# A Greasy Cleft with a Charged Rim: Designing a Minibinder for Steroid Delta-Isomerase

The target is steroid delta-isomerase from Betaproteobacteria, an enzyme that shifts a double bond within steroid substrates. The chosen site poses a mixed chemical problem. Its middle is oily and aromatic, with Phe46, Phe89, Phe91, Phe93 and Trp124, while charged residues such as Glu54, Lys57, Lys61, Arg95 and Asp97 lie around it. A binder has to satisfy both.

Target sequence: MENSFKIDALRGAIETLQLKYETISIATIDELVALYAMDASFKDPFNRVVGRDEIKKIFIKMFEQVDYPRFIVRQALQKDHSACLLWEFHFQFKRWDTTKKCVTGVSWLQFNEDCLVSSHTDYWDPAEGIYEHLPLIGSLMKGLKKLA

The starting binder is a 78-residue, three-helix protein. Helix 2 covers the oily middle, helix 3 brings a row of charges, and a loop joins helices 1 and 2.

Starting binder: SEEELLREVIRLLEEFMEEARKLKEEGGVGVMWIVLEARSGVAKAPSLEEIILILRDLIAELREERRKEREEQRRRRQ

Modelled complex:
Amino acid sequence: MENSFKIDALRGAIETLQLKYETISIATIDELVALYAMDASFKDPFNRVVGRDEIKKIFIKMFEQVDYPRFIVRQALQKDHSACLLWEFHFQFKRWDTTKKCVTGVSWLQFNEDCLVSSHTDYWDPAEGIYEHLPLIGSLMKGLKKLA
Amino acid sequence: SEEELLREVIRLLEEFMEEARKLKEEGGVGVMWIVLEARSGVAKAPSLEEIILILRDLIAELREERRKEREEQRRRRQ
């Protein structure tokens, strides 16, 4: 028999995180980061960091590089102390190619006993939805993956 | 000439890769979006000259991010 109060509290934490994703702005980043454990880990295709300050820096850098960022969470799934958020991230670059972009991804989250995010891994394809197929892009992608 | 432009593109790509590698080694987390923006621009660039301009801007921005990262780390060690 699982602890039903703990499962219900976790569902509330997931819903709160989803809301903060969908309403994220530079002004509210601290509220989002407060949902993470002090020593939370964060990983995406290019970054692997630990701690609230480093996670905040990842979000700030995103907002510095794009206009009109908007997450739309299409589905949230919970199992035990884990959650998966399937999302779309809509944005426009500030320079060169400023057309509307959409990237689909998944956040895989682990929660600790205080219902704070202890581990956050983003899975998304940097090439998908951002630019078309060109030979030069292939070479650039290979170089960038070596850095990650 | 076109050959000279292609040689310059290759040189700039090598320089970009080195700057990006150094930024990551130094703990920077901002390289991803900078590079993705540049790749999107290169995909739409009308000429090799425009690609060169984009790559030069990319390298300059990576160097500035490295300067910011080194300054941040120095302040943390106070």

Structures and effects alike are computed from modelled interfaces, not measured by experiment. Each variant is compared with the baseline, the best design so far, which at first is the starting binder.

## p.Val29Ala/p.Met32Pro

Problem: Predict the outcome of p.Val29Ala/p.Met32Pro, in the binder's loop and at the start of helix 2, on complex formation with the target.

Solution: Complex formation is predicted to be disfavoured. In the baseline, Val29 sits against target Asn47, Lys57 and Ile58, and Met32 against target Phe46 and Trp124. The variant has no reliable modelled pose. Both mutations remove oily side-chain bulk, a possible reason, but the pair cannot be separated here. The baseline stays.

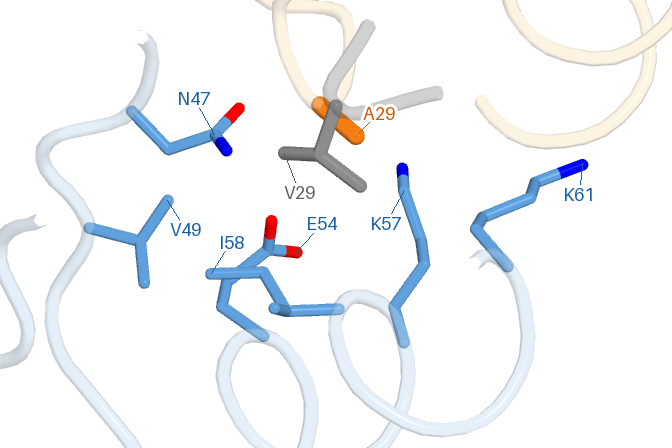
Binder p.Val29Ala near target Asn47, Lys57 and Ile58, laid onto the earlier pose, with the old side chain gray, the new one orange and target residues blue. In every panel, a dashed line is a polar contact in that particular model; the text goes by what most predictions agree on, which may be fewer bonds.

## p.Ala20Ile/p.Trp33Val

Problem: I'm tempted to drop p.Ala20Ile/p.Trp33Val, in helices 1 and 2, from the panel. Would that mean missing a better binder?

Solution: No, drop it; binding is predicted to decline. Binder Ala20 has no steady target contact, whereas Trp33 fills the aromatic middle, touching target Met62, Gln65, Val66, Phe89, Phe91 and Phe93. The variant's pose is not trustworthy. Valine is smaller and not aromatic, so it probably fills this space less well, though Ile20 may contribute. The baseline is unchanged.

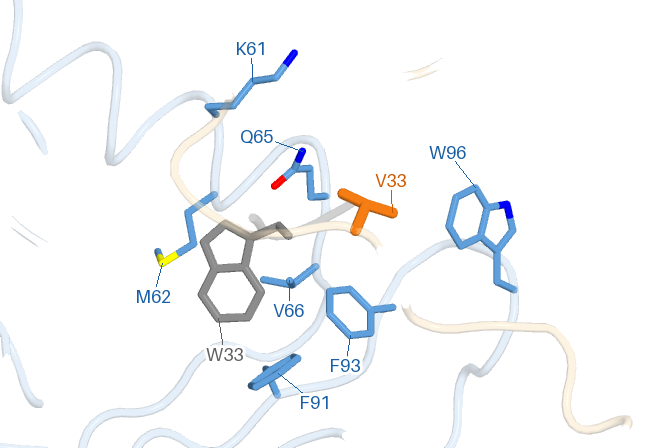
Binder p.Trp33Val beside target Met62, Gln65, Val66, Phe91 and Phe93.

## p.Ala20Gln/p.Asp57Pro

Problem: Would it be possible for you to tell me how binding shifts, if at all, with the p.Ala20Gln/p.Asp57Pro variant, altered in helices 1 and 3?

Solution: It is predicted to shift downward. Binder Ala20 again starts without a steady contact, and Asp57 rests on target Trp96. No dependable placement emerges for the variant. Proline sits poorly within a helix, which may be the trouble at position 57, but the glutamine changes at the same time. The baseline carries on.

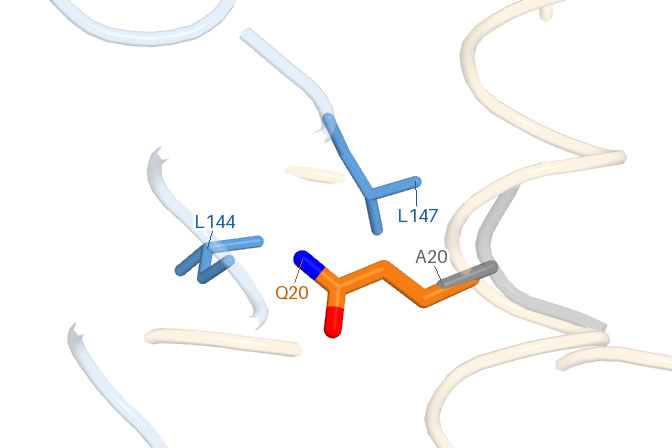
Binder p.Ala20Gln laid onto the earlier pose, with target Leu144 and Leu147.

## p.Val29Ser

Problem: Is this binder a worse binder after p.Val29Ser, a single loop mutation, than the baseline is?

Solution: No, it is predicted to bind about the same. Val29 packs against target Asn47, Lys57 and Ile58; Ser29 only grazes them, along with Lys61. Contacts from binder Ile34 to target Gln65, Leu36 to Ile130 and Ser40 to Asp97 also disappear. The small, polar serine seems tolerable at this edge, but the contacts do not explain why these losses cost so little. The baseline is kept.

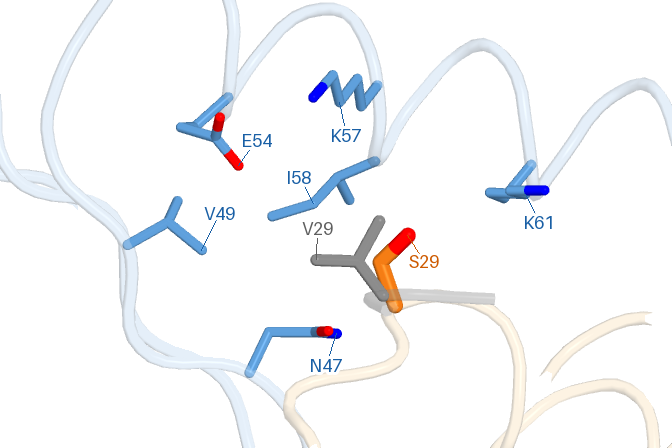
Binder p.Val29Ser near target Asn47, Lys57, Ile58 and Lys61.

## p.Glu37Pro

Problem: Predict the outcome of p.Glu37Pro, within helix 2, on complex formation with the target.

Solution: Complex formation is expected to be disfavoured. Glu37 packs against target Phe93, Arg95 and Trp96, hydrogen-bonds to the backbone of Lys94 and Arg95, and forms a salt bridge with Arg95. With proline, the model finds no settled pose. Proline's poor fit inside a helix is a likely reason. The baseline remains.

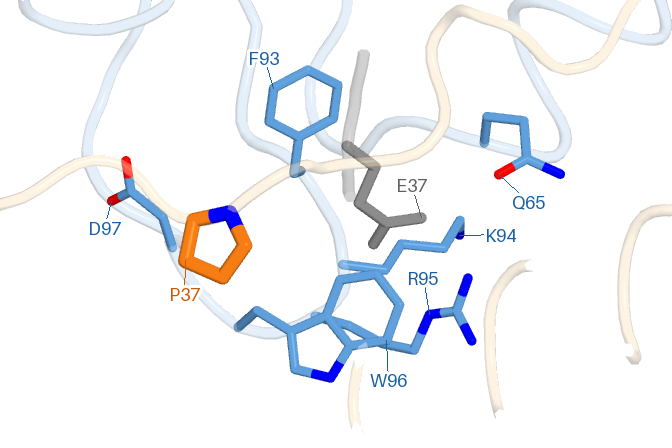
Binder p.Glu37Pro laid onto the earlier pose, near target Phe93, Lys94, Arg95 and Trp96.

## p.Trp33Tyr/p.Glu37Pro

Problem: I'm tempted to drop p.Trp33Tyr/p.Glu37Pro, both in helix 2, from the panel. Would that mean missing a better binder?

Solution: No, drop it; predicted binding declines. The baseline's Trp33 occupies the aromatic middle, and its Glu37 engages target Phe93, Arg95 and Trp96. The variant cannot be placed with confidence. Since p.Glu37Pro alone is also predicted to weaken binding, proline may account for much of this, and the effect of Tyr33 stays unknown. The baseline holds.

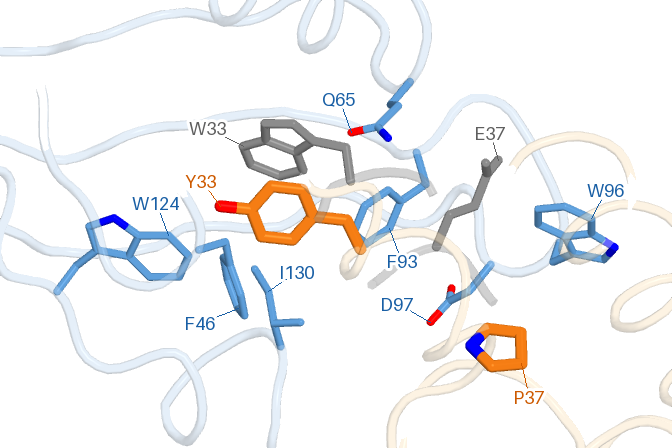
Binder p.Trp33Tyr/p.Glu37Pro with target Phe46, Gln65, Phe93, Trp96 and Trp124.

## p.Gly27Glu

Problem: Would it be possible for you to tell me how binding shifts, if at all, with the p.Gly27Glu variant, changed in the loop?

Solution: It shifts downward, by prediction. Gly27 makes only a glancing contact with target Lys57. Glutamate might be expected to attract that lysine, yet the variant yields no convincing pose. The added size may be harder to accommodate than glycine, though the contacts do not settle it. The baseline is retained.

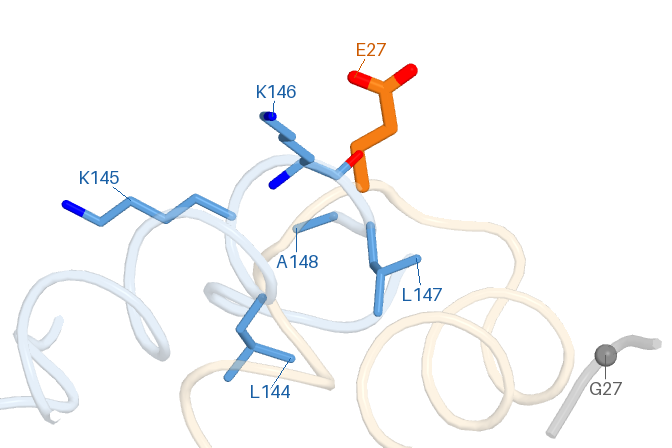
Binder p.Gly27Glu laid onto the earlier pose, with target Leu144, Lys145, Lys146, Leu147 and Ala148.

## p.Ile54Val/p.Arg77Ala

Problem: Is this binder a worse binder after p.Ile54Val/p.Arg77Ala, both in helix 3, than the baseline is?

Solution: No, it is predicted to bind better. Residue 54 packs on target Trp96 before and after, and residue 77 has no steady contact either way. Around them, binder Glu50 and Leu53 now reach Trp96, and Asp57 gains a salt bridge with target Arg95 while Glu37 loses its own. The slimmer valine may let neighbours approach Trp96, but the two mutations are not separated. Both are carried forward in the new baseline.

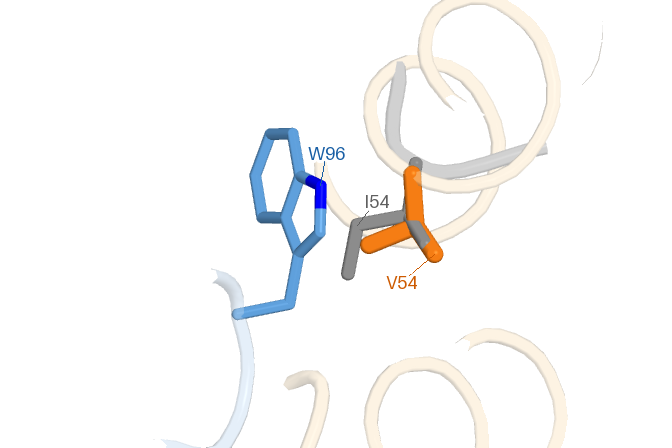
Binder p.Ile54Val beside target Trp96.

## p.Met32Asp/p.Glu37Tyr

Problem: Predict the outcome of p.Met32Asp/p.Glu37Tyr, both in helix 2, on complex formation with the target.

Solution: Complex formation is predicted to be strongly disfavoured. Met32 covers target Phe46 and Trp124; Glu37 now packs on Phe93 and hydrogen-bonds to the backbone of Arg95. The variant's pose is unreliable. A charged aspartate suits an aromatic surface poorly, a plausible cause, with Tyr37's share unknown. The baseline stands.

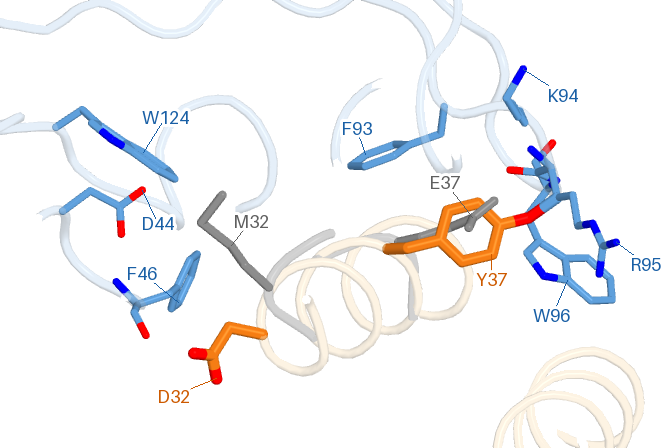
Binder p.Met32Asp/p.Glu37Tyr near target Phe46, Phe93, Arg95, Trp96 and Trp124.

## p.Leu6Phe/p.Val29Asp

Problem: I'm tempted to drop p.Leu6Phe/p.Val29Asp, in helix 1 and the loop, from the panel. Would that mean missing a better binder?

Solution: No, drop it; binding is predicted to fall sharply. Leu6 packs on target Leu147, and Val29 on target Lys57, Ile58 and Lys61. No firm pose survives the change. Aspartate could in principle attract the lysines, so charge offers no simple explanation, and the larger Phe6 may matter too. The baseline is unaltered.

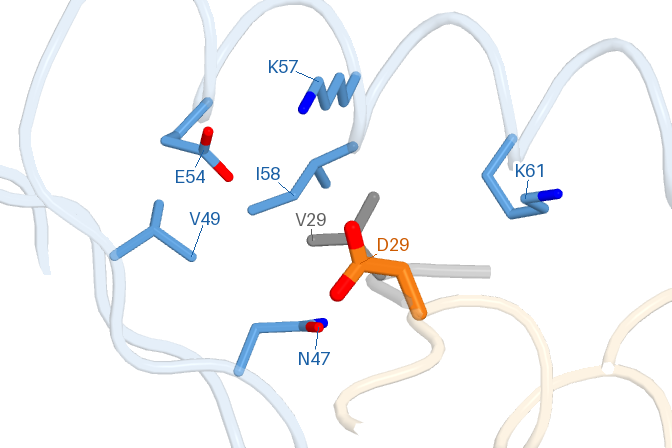
Binder p.Val29Asp near target Asn47, Lys57, Ile58 and Lys61.

## p.Met32Glu/p.Trp33Phe

Problem: Would it be possible for you to tell me how binding shifts, if at all, with the p.Met32Glu/p.Trp33Phe variant of helix 2?

Solution: It is predicted to shift far downward. Met32 lies on target Phe46 and Trp124, while Trp33 touches Met62, Gln65, Val66, Phe89 and Phe91. The variant gives no pose worth trusting. A charge facing aromatic rings is a probable problem; whether the smaller Phe33 also hurts cannot be told. The baseline persists.

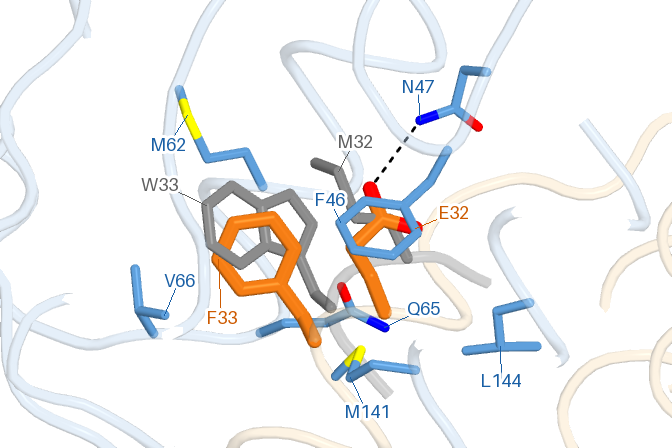
Binder p.Met32Glu/p.Trp33Phe with target Phe46, Met62, Gln65 and Val66.

## p.Met32Pro

Problem: Is this binder a worse binder after p.Met32Pro, at the start of helix 2, than the baseline is?

Solution: Yes, it is predicted to bind much worse. Here the mutation stands alone. Met32's packing on target Phe46 and Trp124 has no dependable replacement, as the modelled pose is lost. Proline offers a smaller, stiffer side chain than methionine, which probably covers the rings less well. The baseline is not replaced.

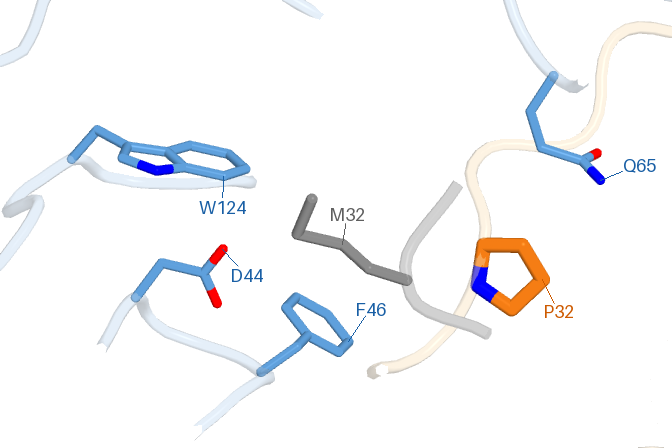
Binder p.Met32Pro laid onto the earlier pose, near target Phe46 and Trp124.

## p.Met32Tyr/p.Arg39Asp

Problem: Predict the outcome of p.Met32Tyr/p.Arg39Asp, both in helix 2, on complex formation with the target.

Solution: Complex formation is predicted to be heavily disfavoured. Met32 contacts target Phe46 and Trp124, and Arg39 packs on target Tyr131. The variant's position cannot be modelled confidently. Tyrosine is bulkier and more rigid than methionine, and aspartate is shorter than arginine with the opposite charge; either could contribute. The baseline continues.

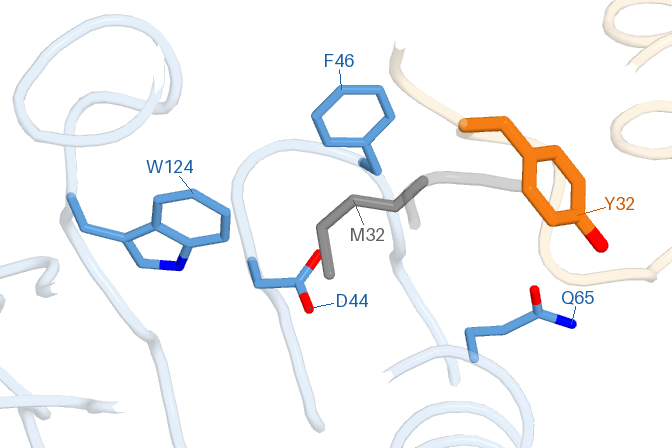
Binder p.Met32Tyr laid onto the earlier pose, near target Phe46, Gln65 and Trp124.

## p.Lys24Trp/p.Ala43Lys

Problem: I'm tempted to drop p.Lys24Trp/p.Ala43Lys, in helices 1 and 2, from the panel. Would that mean missing a better binder?

Solution: No, drop it; a large decline is predicted. Lys24 just touches target Phe46, and Ala43 packs on target Ile137. The model does not settle on a pose for the variant. Placing a long, charged lysine against oily Ile137 is one possible fault, and the bulky Trp24 another. The baseline is preserved.

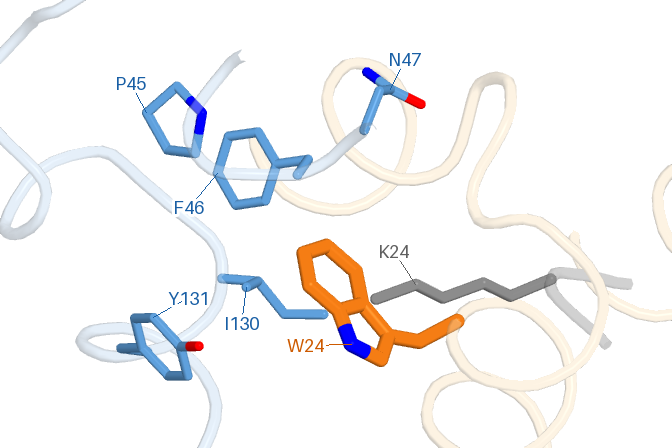
Binder p.Lys24Trp near target Pro45, Phe46, Asn47, Ile130 and Tyr131.

## p.Gly28Leu/p.Val35Leu

Problem: Would it be possible for you to tell me how binding shifts, if at all, with the p.Gly28Leu/p.Val35Leu variant, changed in the loop and helix 2?

Solution: It shifts far downward in the prediction. Gly28 lightly meets target Asn47, and Val35 packs on target Phe46. A believable pose is missing for the variant. Both replacements are oily, so lost greasiness is not the issue; added bulk may be, at either position. The baseline remains in place.

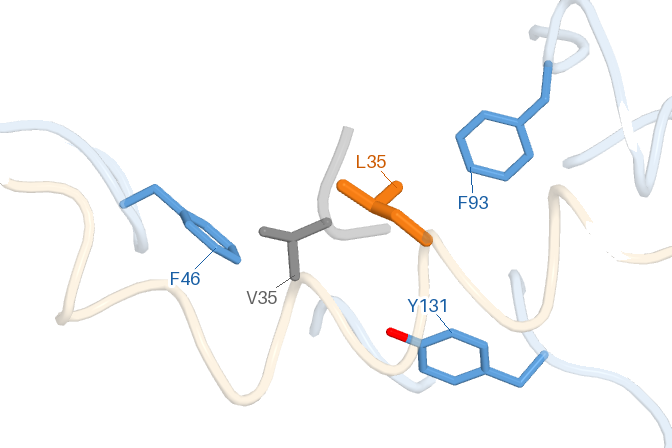
Binder p.Val35Leu laid onto the earlier pose, near target Phe46, Phe93 and Tyr131.

## p.Glu37Asp/p.Lys68Arg

Problem: Is this binder a worse binder after p.Glu37Asp/p.Lys68Arg, in helices 2 and 3, than the baseline is?

Solution: Yes, it is predicted to bind far worse. Glu37 packs on target Phe93 and hydrogen-bonds to the backbone of Arg95, while Lys68 has no steady contact. The variant lacks a secure pose. Aspartate keeps the charge but is shorter, so it may reach less well; Arg68 is not ruled out. The baseline survives.

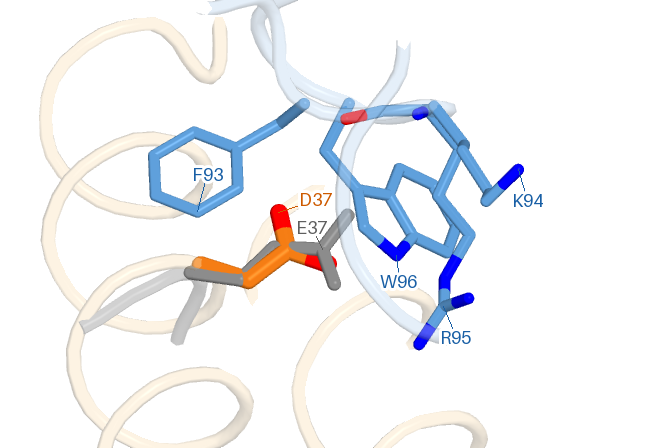
Binder p.Glu37Asp near target Phe93, Lys94, Arg95 and Trp96.

## p.Leu36Met/p.Arg39Met

Problem: Predict the outcome of p.Leu36Met/p.Arg39Met, both in helix 2, on complex formation with the target.

Solution: Complex formation is predicted to be strongly favoured. Met36 keeps Leu36's contacts with target Phe93, Trp124 and Pro126. Arg39 packs on Tyr131, whereas Met39 packs on target Ala127, Ile130, Met141 and Leu144. New hydrogen bonds run from Val29's backbone to Asn47, from Glu37 to the backbone of Trp96, and from Ser40 to Lys101. An uncharged, oily side chain probably suits the surface near residue 39 better, though the pair is untested apart. Both mutations join p.Ile54Val and p.Arg77Ala in the new baseline.

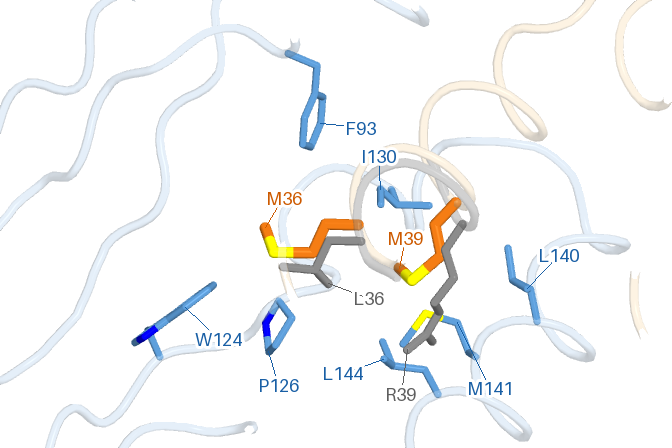
Binder p.Leu36Met/p.Arg39Met with target Phe93, Trp124, Pro126, Ile130, Met141 and Leu144.

## p.Glu37Ile

Problem: I'm tempted to drop p.Glu37Ile, in helix 2, from the panel. Would that mean missing a better binder?

Solution: Yes, keep it; it is predicted to bind better. Glu37 packs on target Phe93 and Trp96 and hydrogen-bonds to the backbone of Arg95 and Trp96. Ile37 gives up those bonds, keeps both aromatic contacts and adds Gln65. Trp33 regains Phe93, while Val29 loses its bond to Asn47. An oily side chain between aromatic rings is a likely advantage. This mutation is carried forward too.

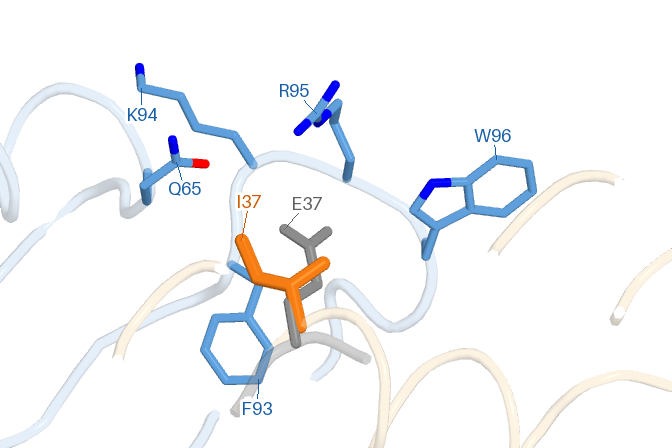
Binder p.Glu37Ile beside target Gln65, Phe93, Lys94, Arg95 and Trp96.

## The overall best design

The last variant is the best overall, predicted to bind far better than the starting binder. It carries p.Leu36Met, p.Glu37Ile, p.Arg39Met, p.Ile54Val and p.Arg77Ala.

Final binder: SEEELLREVIRLLEEFMEEARKLKEEGGVGVMWIVMIAMSGVAKAPSLEEIILVLRDLIAELREERRKEREEQRRRAQ

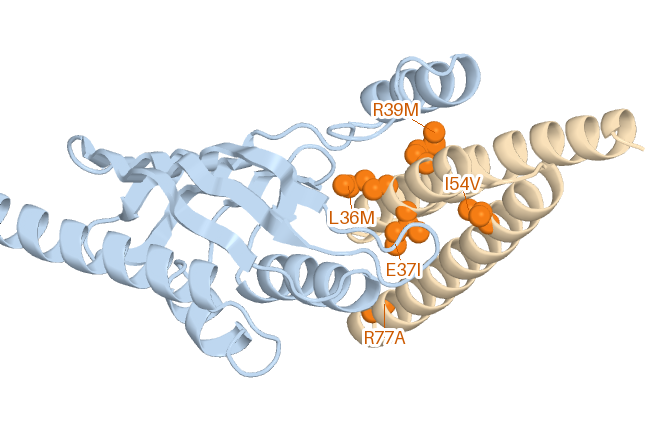
The whole final complex, with the target pale blue, the binder pale orange and the side chains that differ from the start shown as orange spheres.

## What this target wants from a binder

The predictions favor an oily helix 2. Met32 covers target Phe46 and Trp124, Trp33 fills the space among Phe89, Phe91 and Phe93, and Met36 lies on Phe93, Trp124 and Pro126. Every replacement tried at 32 or 33 is predicted to weaken binding, but only p.Met32Pro is tested alone. Methionine at 39 looks promising beside Ile130, Leu140 and Met141, though it arrives together with Met36.

Position 37 is the subtle one. Glutamate works there, yet isoleucine, tested alone, is predicted to work better, so packing on Phe93 and Trp96 seems to outweigh the lost polar contacts. Proline is best avoided there; tyrosine and aspartate fail only in company.

Helix 3 supplies the charge. Asp57 and Glu61 pair with target Arg95, Glu65 with Lys61, Glu69 and Glu72 with Lys57, and Arg76 with Glu54. These partners are seen in the final model, but apart from Asp57, replaced only in a pair, none is tested by mutation. Valine at 54 fits against Trp96, with its benefit not separated from that of Ala77.

In the loop, position 29 tolerates serine, while glutamate at 27 is predicted to hurt. Added bulk at 28 and 35 is also a risk, known only from a combined change.